Mutating a minibinder against a Caballeronia response regulator

The target is a response regulator from Caballeronia.

Target sequence: GPDHAERRHADTRAGNETILVVDDRPDVAEVAAINLQQGGYKTIVAHGAHDALEELSRHPEIELLFTDLIMPGGMNGVMLAQEARRRKPLLRVLLTTGYADTSIARNDLDGTEFPVLHKPYQAIELRAAISQALHNPGTDS

Starting binder sequence: MTRGEKEARLYELLSRILAVDVEEAKAILRRALPGDPAERDALVDEAFDDYEAAPDPGSIDALGELVRQIRRYKFAQ

All structures here are computed rather than measured, so read every effect on binding as a prediction.

1. What does R3E/D56H do to the starting binder? It is predicted to strengthen binding, and this variant becomes the current lead. In a binder loop, H56 rests against target P120 as the aspartate did, while position 3 in helix 1 has no lasting contact with the target before or after. The contacts do not explain the gain, and neither mutation can be credited alone.

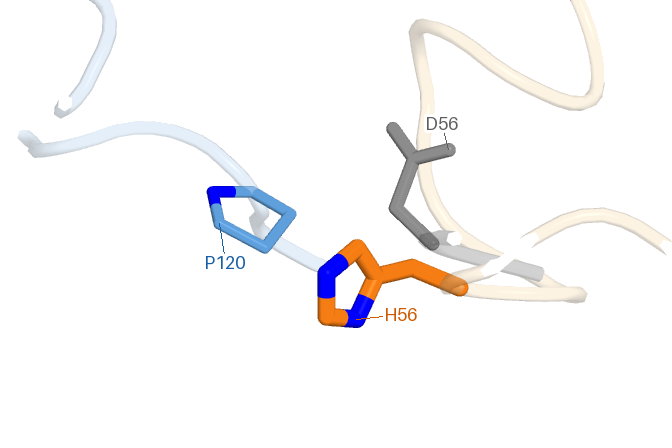
D56H beside target P120, with the old side chain in gray, the new one in orange and the target in blue. Here and below, any dashes link polar atoms that lie close in one sampled model; some don't hold up in repeat predictions, and the text doesn't count them.

2. How does the current lead respond to L14I/L18Y/P57K? Predicted binding weakens sharply. Binder L18 in helix 1 lies against the nonpolar target residues V31 and I34, whereas binder L14 and P57 only graze the target. The variant has no reliable bound structure. A bulkier tyrosine may fit poorly at 18, though the other two mutations could also matter.

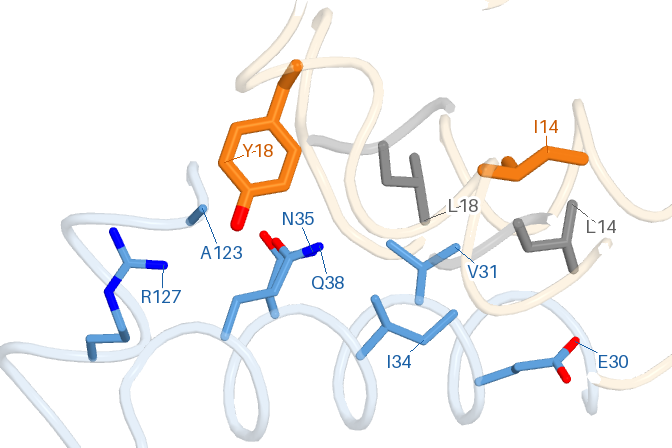
L18Y and L14I overlaid on the earlier pose, with target residues including E30, V31 and I34.

3. What happens with L18M/S59A/R71E? The trio is predicted to weaken binding greatly, and its position on the target is uncertain. In the current lead, R71 in helix 4 forms salt bridges with target D27 and E30, so a glutamate there would probably be repelled. The variant also alters the binder leucine touching target V31 and I34, and a loop serine with little contact.

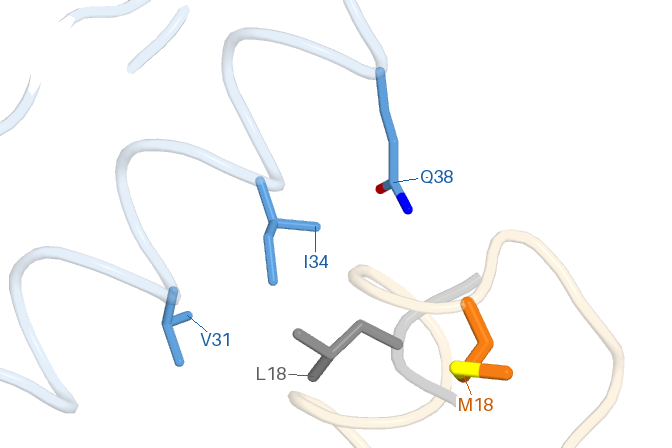
L18M overlaid on the earlier pose, with target V31, I34 and Q38.

4. How does S59R/D61P/R68Y fare? Binding is expected to be far weaker, with no dependable model of the complex. Before mutation, binder D61 pairs with the positive charges of target R25 and K119, and binder R68 lies against target D27. Proline lacks a backbone NH and might disturb helix 4, while arginine adds bulk to the loop near target P120, Y121 and Q122.

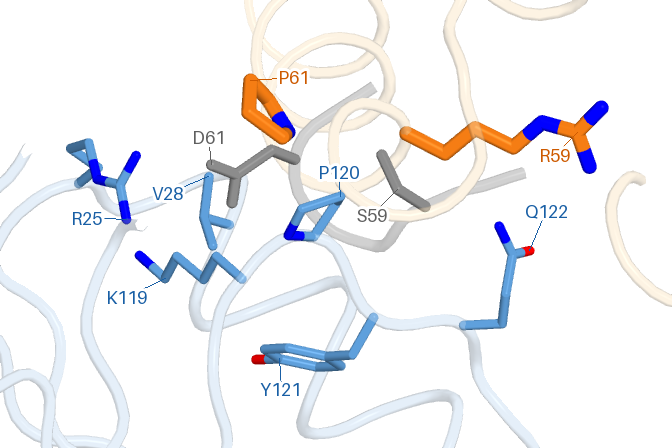
S59R and D61P on the earlier pose, with target residues including R25, K119 and Y121.

5. What follows from P57I/I60V/R71H? A large drop in predicted binding follows, and the binder cannot be placed with confidence. Its I60 normally nestles against target V31, A32 and Y121, sharing a backbone hydrogen bond with Y121. Valine may fill that space less well, and a short, mostly neutral histidine is unlikely to reproduce the salt bridges of binder R71.

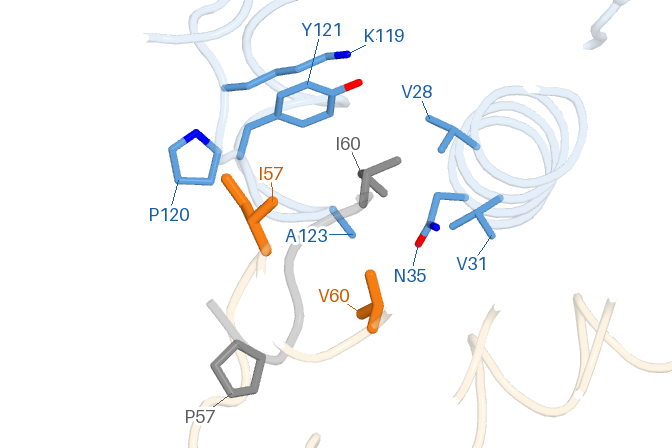
I60V and P57I on the earlier pose, with target residues including V31, P120 and Y121.

6. What if helix 1 takes Y11V/L14N/L18F? This is predicted to weaken binding severely. In the current lead, Y11 touches target E30, I34 and Q37 and hydrogen bonds to Q37. Valine has neither its reach nor its hydroxyl, and the other mutations make position 14 polar and position 18 larger. The helix may no longer match the surface around target I34, but the new contacts are too uncertain to tell.

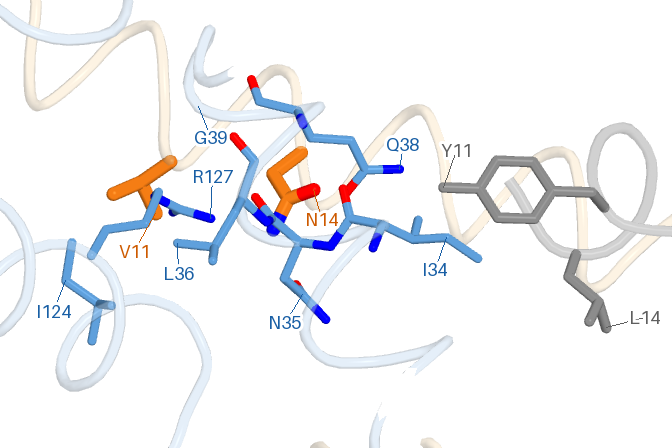
Y11V and L14N on the earlier pose, with target residues including I34, N35 and Q38.

7. What is the effect of S15T/A62E/K74Y? It is predicted to strengthen binding greatly, and all three mutations join R3E/D56H in the current lead. Binder T15 keeps the backbone hydrogen bond to target Q38 and adds packing against target I34, plausibly through its extra methyl group. Positions 62 and 74 in helix 4 make no persistent target contact in either form. They could still act indirectly, so the gain belongs to the set.

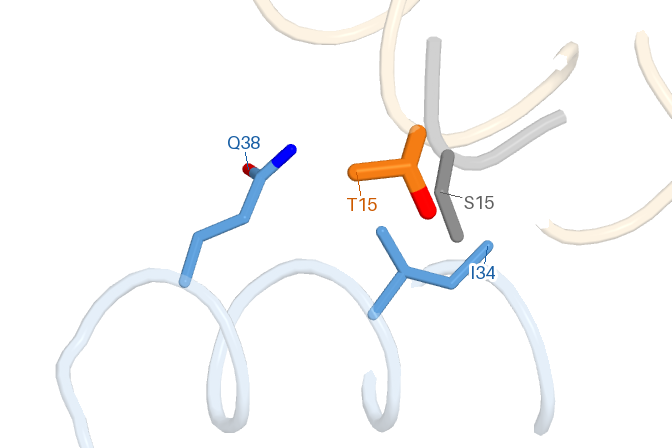
S15T with target I34 and Q38.

8. How does I60L/G64V in helix 4 compare? Modeled binding is much weaker. Binder L60 keeps its contacts with target V31 and Y121 but trades A32 for N35 and A123. Binder V64 presses on target D27, V28 and V31, which glycine hardly reached. Although binder R68 gains a salt bridge to target D27, binder T15 loses target I34 and Q38, and binder D61 loses its bridge to target R25. The altered side chains may push the binder out of register.

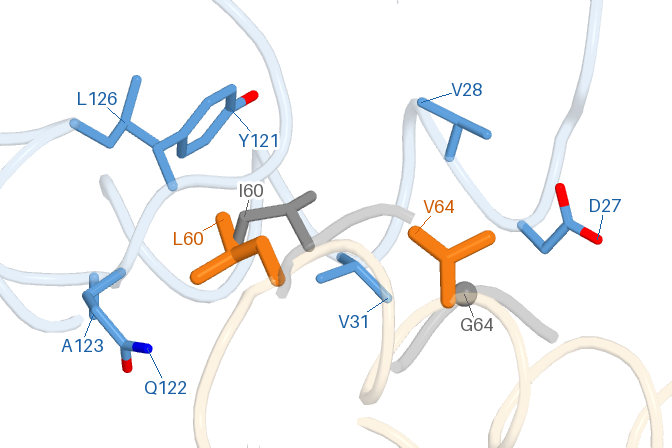
I60L and G64V with target residues including D27, V28, V31, Y121 and A123.

9. What comes of Y11F/L18I/V67R? Predicted binding falls steeply, leaving no trustworthy bound arrangement. Phenylalanine lacks the hydroxyl with which binder Y11 can hydrogen bond to target Q37, and isoleucine changes the branching at 18. Binder V67 in helix 4 sits against target D27 and V31. Arginine might seem suited to that aspartate, but may be too long for the space.

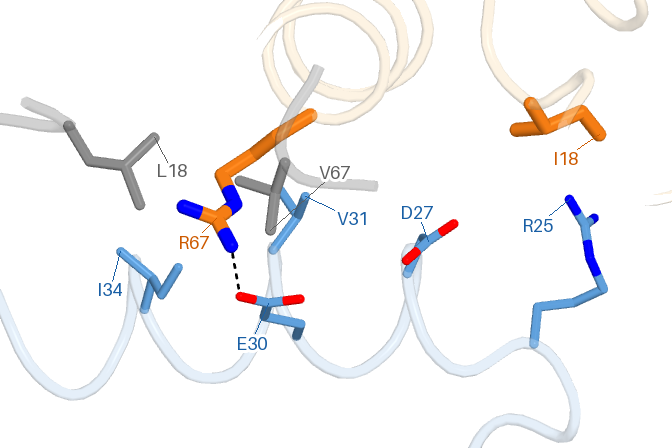
V67R and L18I with target R25, D27, E30, V31 and I34.

10. And what of D61T/V67R? This pair is also predicted to weaken binding greatly, with no clear placement on the target. Threonine removes the binder's negative charge facing target R25 and K119. V67R now appears in two heavy losses, which suggests that a compact nonpolar residue better suits the site beside target V31, although neither variant isolates it.

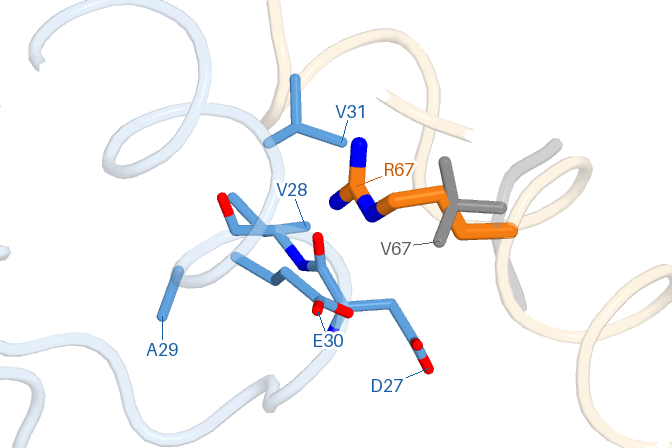
V67R on the earlier pose, with target D27, V28, A29, E30 and V31.

11. Where does S59A/G64W/R71N leave the binder? Its expected binding is far weaker, and its pose is unresolved. Binder G64 lies just within reach of target D27, V28 and V31, probably leaving too little room for tryptophan. Asparagine at 71 also removes the charge that pairs with target D27 and E30. Any effect of S59A cannot be separated from these.

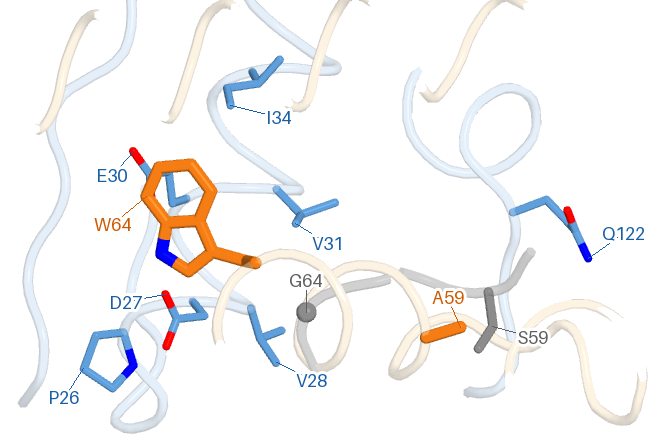
G64W and S59A on the earlier pose, with target residues including D27, V28, V31 and Q122.

12. What does L14F/L63K bring? Predicted binding is about the same, and the current lead stays. Binder F14 skims target E30 and I34 as leucine did, and K63 in helix 4 still touches target V31, though binder T15 loses its packing against target I34. The carbon chain of lysine may stand in for leucine while its charged tip reaches water.

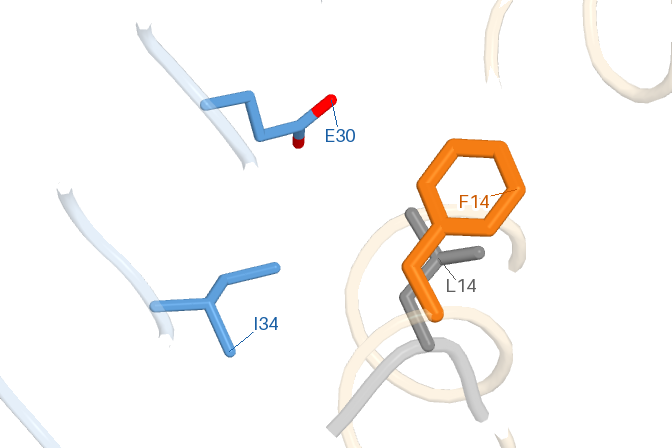
L14F with target E30 and I34.

13. How does D61E/G64A turn out? It leaves modeled binding essentially unchanged and is not carried forward. Binder E61 still lies against target K119 but forms neither salt bridge, while binder A64 meets target D27 and V28. Elsewhere, binder I60 gains contact with target N35, and binder P57 loses the backbone hydrogen bond it makes to target Q122 in the current lead. Either the salt bridges are dispensable or the new packing may offset their loss.

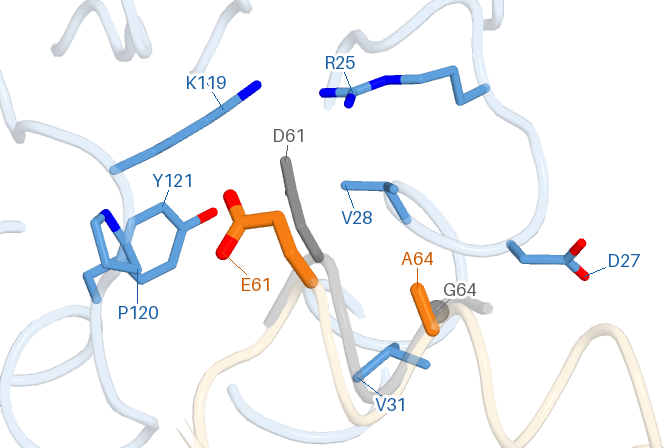
D61E and G64A with target residues including R25, D27, V28 and K119.

14. What results from G58N/D61W/L63V? The set is predicted to weaken binding substantially. Binder loop residue N58 gains packing against target Q122, and binder V63 still reaches target V31. Binder W61 touches target K119 without the salt bridges, and both the T15 contact with target I34 and the P57 hydrogen bond to target Q122 disappear. Each of these losses was tolerated in variant 12 or 13, so their combination, or an uncharged, bulky residue at 61, may be responsible.

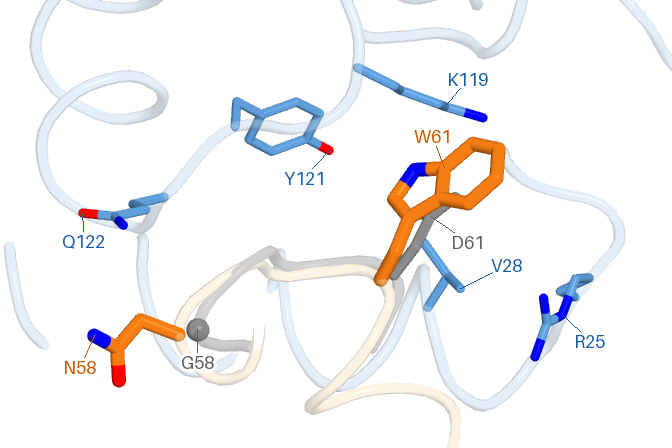
D61W and G58N with target R25, V28, K119, Y121 and Q122.

15. How does the binder take L18Q/L63F/R68Q? Its computed binding weakens markedly. All three positions keep their target partners: V31 and I34 for 18, V31 for 63, and D27 for 68. Only the hydrogen bond from binder P57 to target Q122 is lost, so the contacts explain little. Polar glutamine may suit the nonpolar patch poorly at 18, and at 68 it removes a positive charge near an acidic surface.

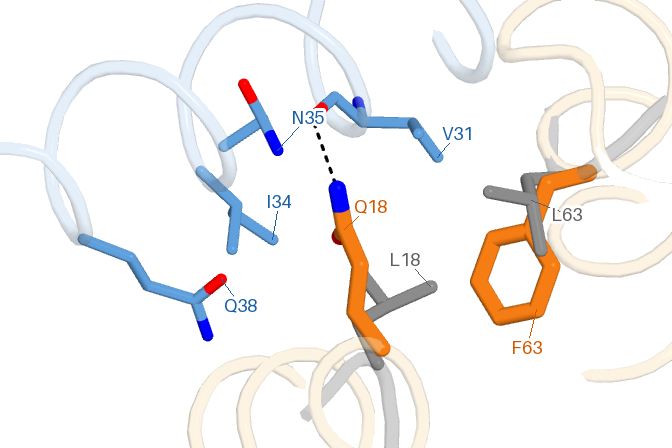
L18Q and L63F with target V31, I34, N35 and Q38.

16. What does L14N/L63F/R71I do? It is predicted to weaken binding greatly, and no convincing complex emerges. Isoleucine cannot form the salt bridges that binder R71 makes with target D27 and E30, a plausible cause. However, L14N near target I34 and L63F near target V31 have each appeared in another heavy loss and may contribute.

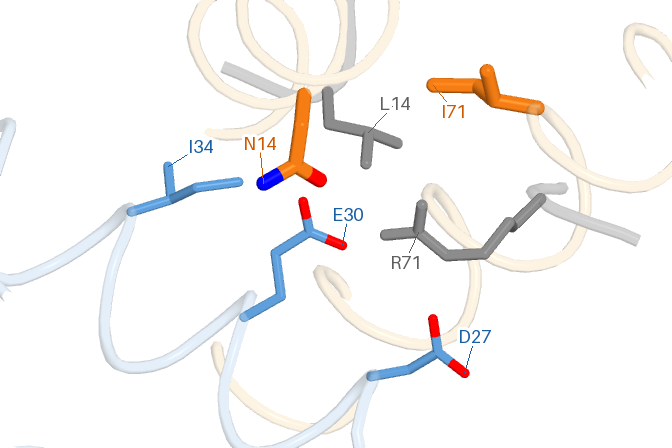
L14N and R71I on the earlier pose, with target D27, E30 and I34.

17. How does Y11F/I60R/G64T perform? Binding is far weaker in the prediction, and the new contacts cannot be assigned reliably. Arginine at 60 would bring a long, charged side chain among target V31, A32 and Y121, probably a poor match. Threonine adds a branch at 64, close to the target helix, and phenylalanine removes the hydroxyl near target Q37.

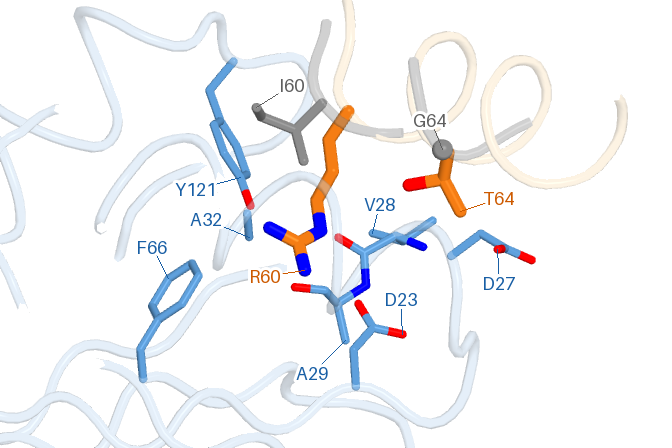
I60R and G64T on the earlier pose, with target residues including D27, V28, A32 and Y121.

The best design overall is variant 7, which carries R3E/S15T/D56H/A62E/K74Y and is predicted to bind far more strongly than the starting binder.

Final sequence: MTEGEKEARLYELLTRILAVDVEEAKAILRRALPGDPAERDALVDEAFDDYEAAPHPGSIDELGELVRQIRRYYFAQ

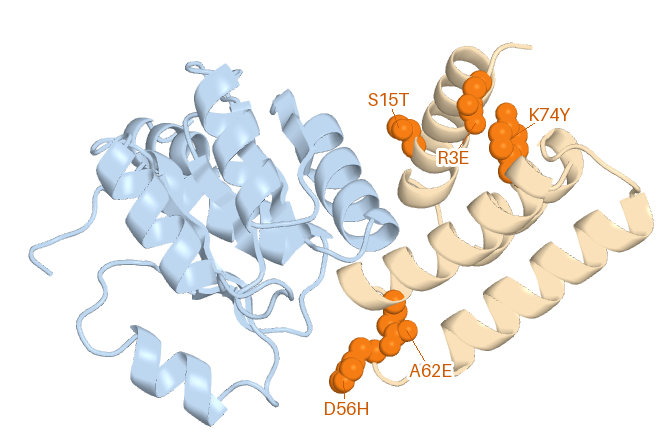
The final complex, with the target in pale blue, the binder in pale orange and the mutated side chains as orange spheres.

Against this target, the predictions favor aliphatic packing around target V31 and I34, supplied by binder L18, I60, L63 and V67. Isoleucine at 60 also meets target A32 and Y121, with a backbone hydrogen bond to the latter. In helix 1, the favored Y11 and T15 both touch target I34 and hydrogen bond to target Q37 and Q38 respectively. Binder loop residues H56 and P57 meet target P120 and Q122.

The predictions also favor matching charges around this patch: arginine at binder positions 68 and 71 near target D27, with 71 also reaching target E30, and an acidic residue at 61 facing target R25 and K119. Binder position 64 appears to need glycine or alanine. The pairs L14F/L63K and D61E/G64A are tolerated without predicted gain.

The modeled losses argue against larger residues at 64, arginine at 60 or 67, removing the charge at 61 or 71, and replacing binder Y11, L18 or I60. Because every variant combines mutations, these preferences for individual positions remain inferences.